Side-chain swaps in a nanobody against a Mollicutes NUDIX hydrolase

The surface this nanobody covered on its target, a NUDIX family hydrolase from Mollicutes, was a patch of strand flanked by loops and helices, where acidic side chains lay beside exposed hydrophobic ones. Every structure and outcome here came from computational prediction, and none was measured at the bench.

Target sequence: MKIKQVVGIAFIENNKLLIVQSRNSSKTNSYTFIGGGVEEGETLVEAAKREVSEEIHSGFTIKDEELELVFEKTEQAASDPNLTISMHVFLAHKKINVPLIPNNEILIYHWYSMDEDYNVSNSIRDFLEYAKENNIIANDLKR

Starting nanobody sequence: EVQLVESGGGLVQAGGSLRLSCVASGIIVEDSYLAWYRQPPGNERDWVATIGKNHISYADSVKGRFTVSRDNAKNTLYLQMNSLEPEDTATYYCWDFVNEIWGQGTLVTVSS

A model of the two together, with the target as the first chain:
């Protein structure tokens, strides 16, 4: 059993989650977190910081103290029963204050509401269910 | 409407303790995802601690020294700060993630 460590960074603004479509995920019209695999020798936080700077571009960076590990889930990969994905989701405590400009790596940036019909990854669905249950993102319910 | 009001700041010597309060109205603290931030003089706001229904997190710089808690009957969030250092000097804010509301802040000054 091989385990792949993956980080996702949740930027939430106006009760919407930032989702992205990379060149690879565009092949299936799917959307994921800002994030990616943890490289050998990196901590989860180091991987998160690297992925943010790589995927937002525009000089945007994020510090350790701006990342809060809030959600983790382990699943077997659908395409490989011998591969386990360990997803680690950090809530970002920094607003994106730069333009989100499509580029060679990220083709689409979208502020996603759960009522929209987008092909989001299972990890996004699971995270948003958790976030709704824990009031990290608003429910549609009146209070 | 949602309001958050911080209090309990003041001047304290290094090694001392303070407890900050954040009284909420318009939300139910027990059900909310709330955070403490701090803004050192001349710097950006930094995340300090978060408390949700079944979740508590701390920034590494305060772990073991600060404790976040709540009193649901008083609809109040607390930050207990122990072993204070001059680097903890800042204006402390509470934050409600869903409504994106800040309080006005309370100043903590730690003297050496």
């Amino acid at each position: 059993m091989k385990i792949k460590q993956v980080v996702g960074i949740a930027f939430i603004e106006n009760n919407k989650l930032l989702i992205v479509q990379s060149r690879n995920s565009s092949k299936t019209n799917s959307y994921t977190f800002i994030g990616g695999g943890v490289e050998e020798g990196e901590t989860l936080v180091e991987a998160a910081k690297r992925e943010v700077s790589e995927e937002i571009h525009s000089g945007f960076t994020i510090k350790d103290e701006e990342l809060e590990l809030v959600f983790e889930k382990t699943e077997q990969a659908a395409s490989d029963p011998n591969l386990t994905i360990s997803m680690h989701v950090f809530l970002a405590h920094k607003k994106i204050n730069v333009p989100l400009i499509p580029n060679n790596e990220i083709l689409i940036y979208h502020w996603y509401s759960m009522d929209e019909d987008y092909n989001v990854s299972n990890s996004i669905r699971d995270f948003l269910e958790y976030a709704k249950e824990n009031n990290i993102i608003a429910n549609d319910l009146k209070r | 409407e949602v309001q958050l009001v911080e209090s309990g700041g003041g001047l304290v010597q290094a090694g001392g303790s303070l407890r900050l309060s954040c009284v909420a109205s318009g939300i139910i603290v027990e059900d909310s995802y709330l955070a403490w931030y701090r803004q050192p003089p001349g710097n950006e706001r930094d995340w300090v601690a978060t408390i949700g229904k079944n979740h508590i997190s701390y920034a590494d710089s305060v772990k073991g020294r600060f404790t976040v808690s709540r009193d649901n009957a008083k609809n109040t969030l607390y930050l207990q700060m122990n072993s204070l250092e001059p680097e903890d000097t800042a204006t402390y804010y509470c934050w409600d993630f869903v409504n994106e509301i800040w309080g006005q802040g309370t100043l903590v000054t730690v003297s050496s």

Residues are numbered sequentially along each chain, not by an antibody scheme. In the starting model, the binder's Y33, T50, H55 and S57 made hydrogen bonds to target E68, while its framework residues Y37 and W47 lay against target H93. The binder's CDR3 placed F97 on target L91 and I136, and reached the neighbouring loops through V98 and E100. This nanobody was the first working design, the best so far against which each new swap was judged.

1. T50N, in CDR2, rendered the binder far less sticky toward the target in the prediction. The threonine had rested against target E68 and hydrogen-bonded to it, whereas the asparagine variant could not be placed reliably on the target. Asparagine can also donate hydrogen bonds, so the position may have depended on threonine's branched shape and the exact reach of its hydroxyl. The working design kept T50.

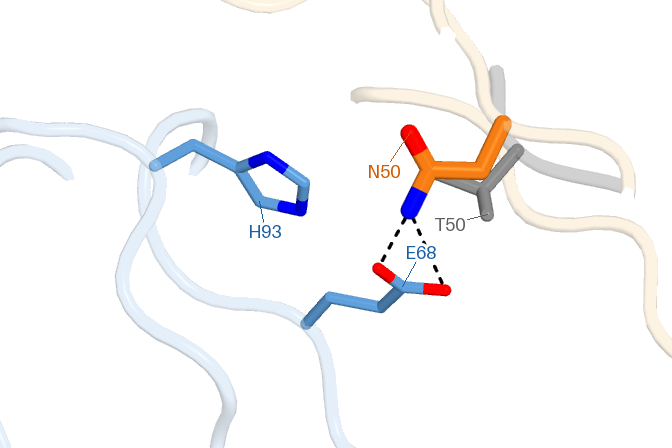
Binder swap T50N beside target E68 and H93, with the old side chain in gray, the new one in orange and target residues in blue. Only one of the repeated predictions is pictured each time, with dashes for its possible hydrogen bonds; the description keeps to bonds found in a majority of the models.

2. D31W, in CDR1, probably impaired binding. Aspartate and tryptophan made the same backbone hydrogen bond to target N135, so the contacts did not explain the decline. A large ring with no new partner, or the loss of the negative charge, may have carried a cost. The swap was dropped.

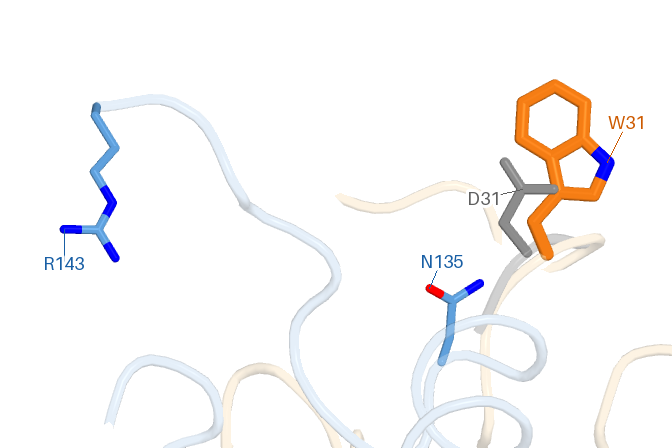
Binder swap D31W, with target N135 and R143.

3. Once F97V was introduced into CDR3, the predicted interaction weakened sharply. The phenyl ring had lain across target L91 and I136, and with valine there was no dependable model of the complex. Valine is hydrophobic too, but presumably too short to cover that nonpolar patch. F97 stayed.

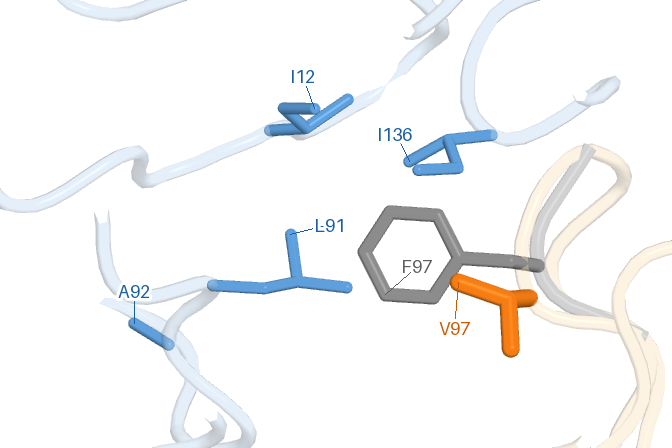
Binder swap F97V laid onto the earlier design's pose, with target I12, L91, A92 and I136.

4. For the S57Y variant, altered in CDR2, binding probably deteriorated a great deal. The serine had sat against target E68 and offered it a hydrogen bond. Tyrosine keeps a hydroxyl but carries it at the far end of a bulky ring, which may not have fitted so close to the target strand. The variant's placement was too uncertain to confirm this, and it was set aside.

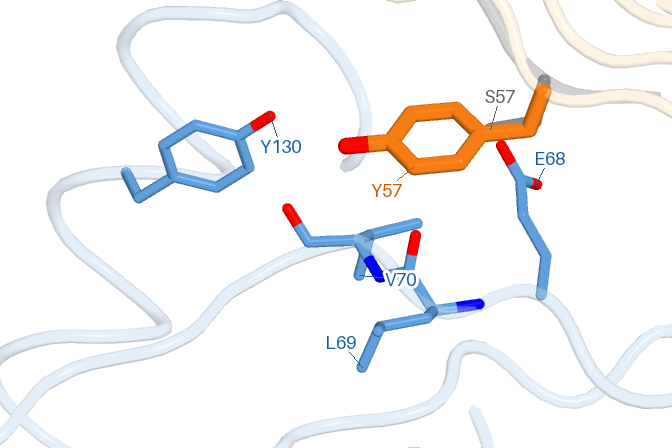
Binder swap S57Y laid onto the earlier design's pose, with target E68, L69, V70 and Y130.

5. With H55Y engineered into CDR2, the target was expected to find the binder a much looser partner. The histidine had combined a hydrogen bond to target E68 with contact against target V70, and the tyrosine variant found no convincing docked position. The smaller imidazole plausibly suited this boundary between charged and nonpolar surface, where tyrosine's donor would have reached too far. H55 was retained.

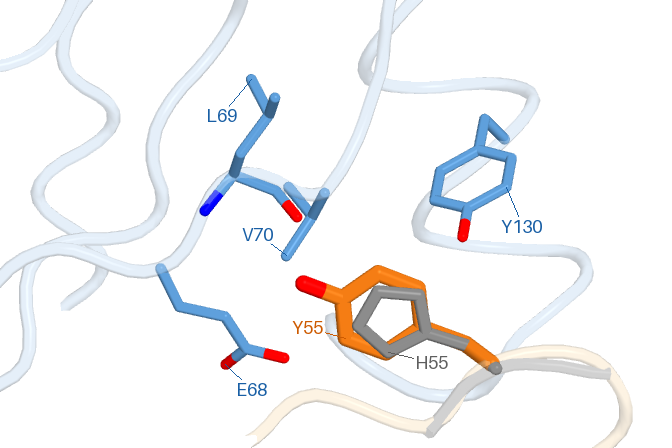
Binder swap H55Y laid onto the earlier design's pose, with target E68, L69, V70 and Y130.

6. Predicted binding after S57G, in CDR2, improved. Glycine gave up the serine's hydrogen bond and only grazed target E68. The binder also lost the bond from its Y33 to target E68 and the salt bridge from its D46 to target K63, but its framework S61 gained backbone and side-chain hydrogen bonds to target E65. Taken with the tyrosine result, this suggested that room or flexibility at position 57 mattered more than a hydroxyl, perhaps by letting the binder settle differently. S57G entered the working design.

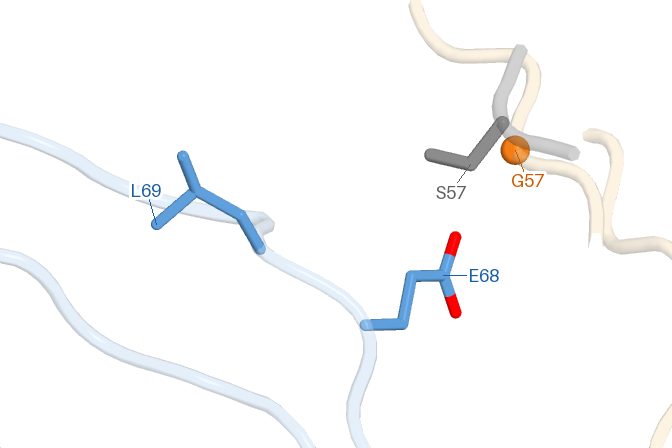
Binder swap S57G, with target E68 and L69.

7. V98A, in CDR3, made the modelled binder stickier toward the target. Valine had touched target N135, I137 and A138 and made a backbone hydrogen bond to target N15, while alanine kept only the contact with N135. Lost contacts could hardly account for a gain, though a smaller side chain may have let CDR3 sit more comfortably against the target loop. V98A was carried forward with S57G.

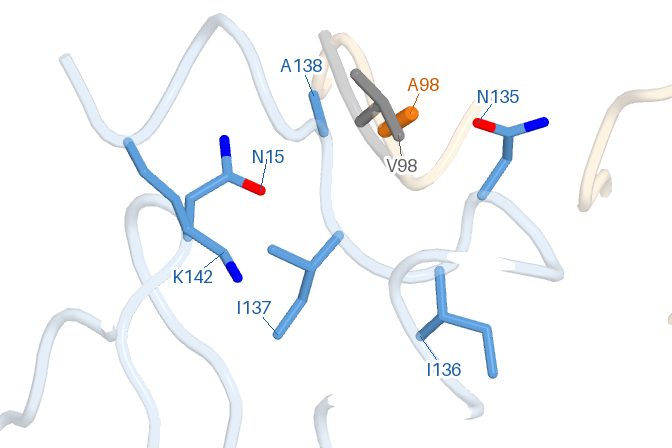
Binder swap V98A, with target N15, N135, I136, I137, A138 and K142.

8. D31N, in CDR1, probably made no real difference to binding. The backbone hydrogen bond to target N135 survived, as it had with tryptophan. Since removing the charge at nearly constant size had little effect, bulk became the likelier explanation for the earlier D31W result. The working design kept D31.

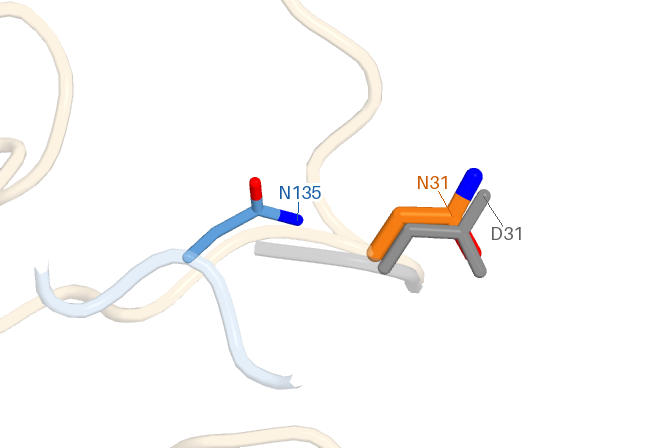
Binder swap D31N, with target N135.

9. When A98L was introduced into CDR3, the computed interaction weakened. Leucine kept alanine's contact with target N135 and reached target I137 and A138, much as valine had. Both larger residues therefore touched more of this loop yet fared worse than alanine, which suggested that bulk here hindered the fit of the surrounding interface. A98 remained.

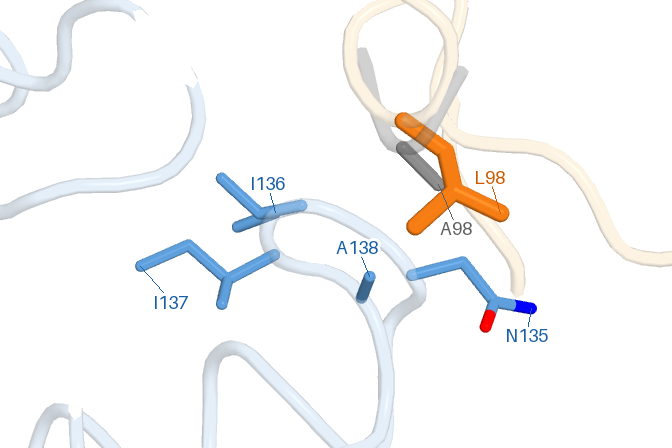
Binder swap A98L, with target N135, I136, I137 and A138.

10. For the E100L variant, changed in CDR3, binding probably persisted about unchanged. The glutamate had hydrogen-bonded to the backbone of target N14 and N15 while leaning on N14. Leucine preserved only the contact with N14. Those bonds may have been worth little on balance, as often happens where water competes for the same groups. The swap was not adopted.

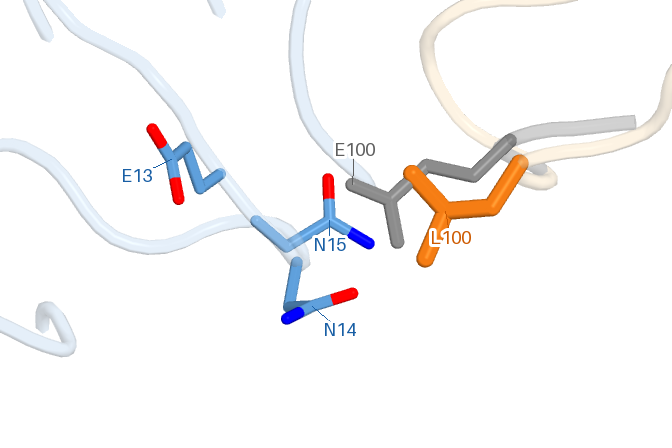
Binder swap E100L, with target E13, N14 and N15.

11. With F97L built into CDR3, the binder was predicted to be a far looser partner. Phenylalanine had contacted target L91, H93 and I136 in the working design, but leucine reached only I136. Nearby, binder A98 lost its contact with target N135, and binder E100 its bond to the target N15 backbone. Binder Y33 now touched target L91 and regained its bond to target E68, and the salt bridge from binder D46 to target K63 returned, but these did not compensate. As with valine, an aliphatic side chain seemed unable to replace the broad, flat ring, and F97 was kept.

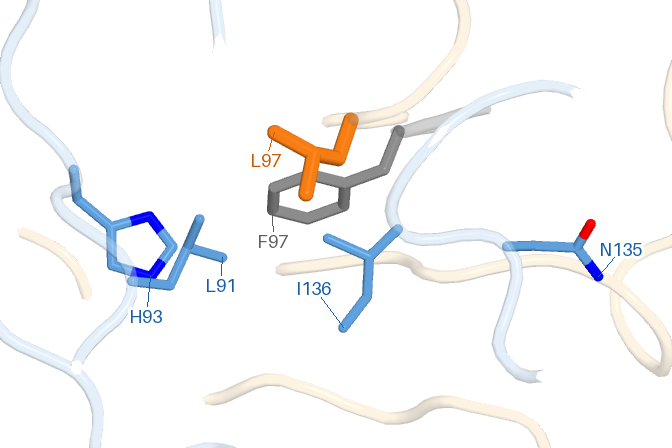
Binder swap F97L, with target L91, H93, N135 and I136.

12. Modelled binding after Y33W, in CDR1, improved. Tyrosine had rested on target I136 alone, whereas tryptophan spread across target V70, Y130, N134 and I136. Binder H55 no longer pressed against target E68, nor binder F97 against target H93, but the indole's wider cover of this largely nonpolar surface apparently outweighed those losses. The tyrosine had already lost its hydrogen bond with S57G, so its hydroxyl was probably cheap to give up. Y33W joined the working design.

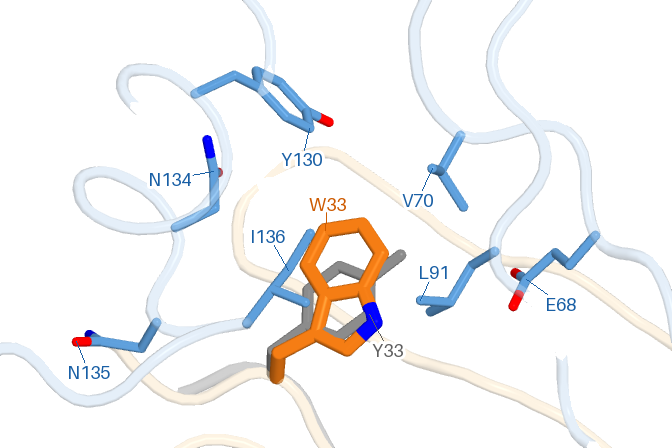
Binder swap Y33W, with target E68, V70, L91, Y130, N134, N135 and I136.

13. E100M, in CDR3, left the binder about as sticky as before in the prediction. Like leucine, methionine stayed against target N14 without the glutamate's hydrogen bonds to the backbone of target N14 and N15. A flexible nonpolar chain seemed to serve as well as a charged one, and with nothing gained, E100 stayed.

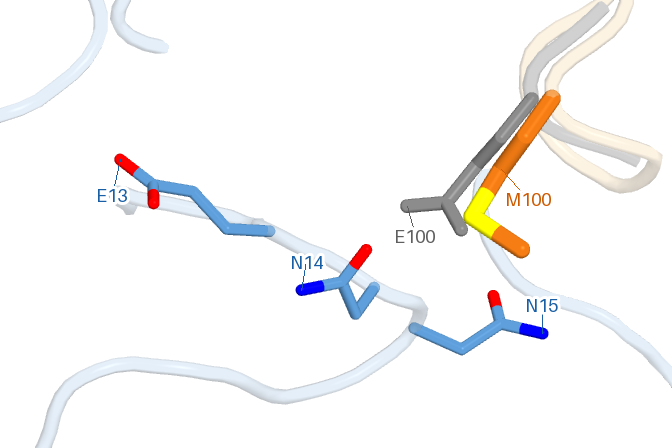
Binder swap E100M, with target E13, N14 and N15.

14. E100T probably had no appreciable effect on binding. The short threonine lost both the glutamate's hydrogen bonds and its contact with target N14, and merely brushed target N15. Even the contact that leucine and methionine had preserved thus appeared dispensable. The working design again kept E100.

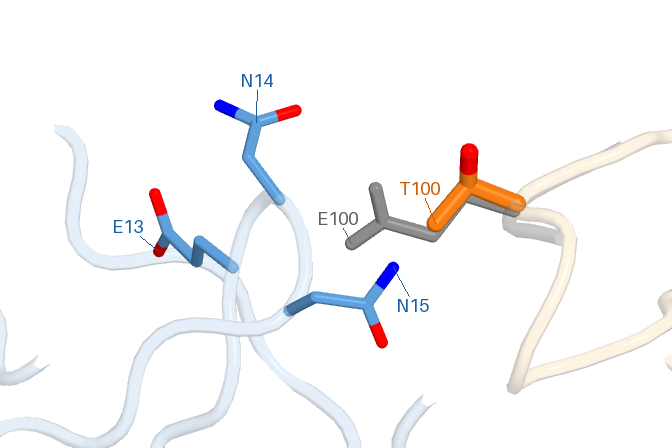
Binder swap E100T, with target E13, N14 and N15.

15. Once W33K was introduced into CDR1, the predicted interaction weakened greatly. Tryptophan had covered target V70, Y130, N134 and I136, and the lysine variant gave no trustworthy arrangement of the two proteins. A positive charge might seem attractive near target E68, but lysine lacks the flat face of tyrosine or tryptophan, and its charge would probably have been costly to bury against valine and isoleucine. W33 was retained.

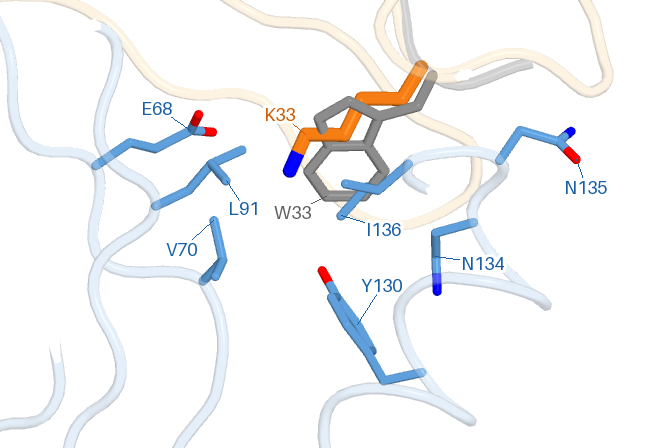
Binder swap W33K, with target E68, V70, L91, Y130, N134, N135 and I136.

The best design overall was Y33W+S57G+V98A. It was predicted to bind far better than the starting nanobody, and its interface was modelled with confidence.

Final nanobody sequence: EVQLVESGGGLVQAGGSLRLSCVASGIIVEDSWLAWYRQPPGNERDWVATIGKNHIGYADSVKGRFTVSRDNAKNTLYLQMNSLEPEDTATYYCWDFANEIWGQGTLVTVSS

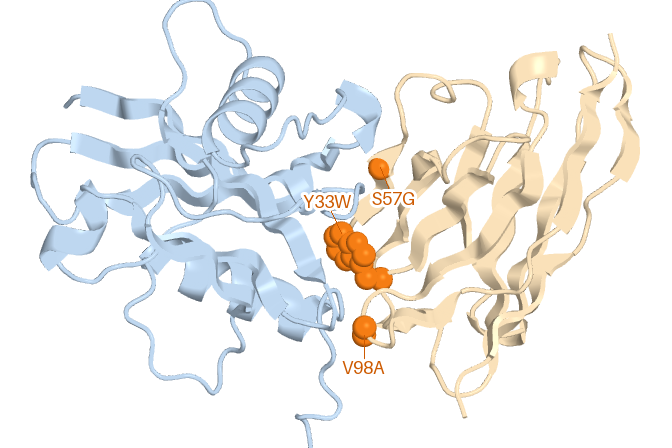
The whole final complex, with the target in pale blue, the binder in pale orange and the swaps Y33W+S57G+V98A marked by orange spheres.

Taken together, the predictions favored a binder that laid aromatic rings over the hydrophobic surface around target V70, L91 and I136, with tryptophan at binder position 33 and phenylalanine at 97. Beside that patch, they favored keeping binder T50 and H55 as hydrogen-bond partners for target E68, although only one alternative was tried at each. The binder's framework completed the modelled interface, with Y37 and W47 against target H93 and A59, D60 and S61 against target E65, but none of these was varied.

Small residues did best at binder positions 57 and 98. Glycine at 57 came with the new bonds to target E65, and alanine at 98 made backbone hydrogen bonds to target N15 and N135 in the final model. Binder position 31 bonded through its backbone and accepted aspartate or asparagine, while position 100 tolerated every replacement tried. The choices the predictions argued against were lysine at 33, aliphatic residues at 97, asparagine at 50, tyrosine at 55, and added bulk at 31, 57 or 98.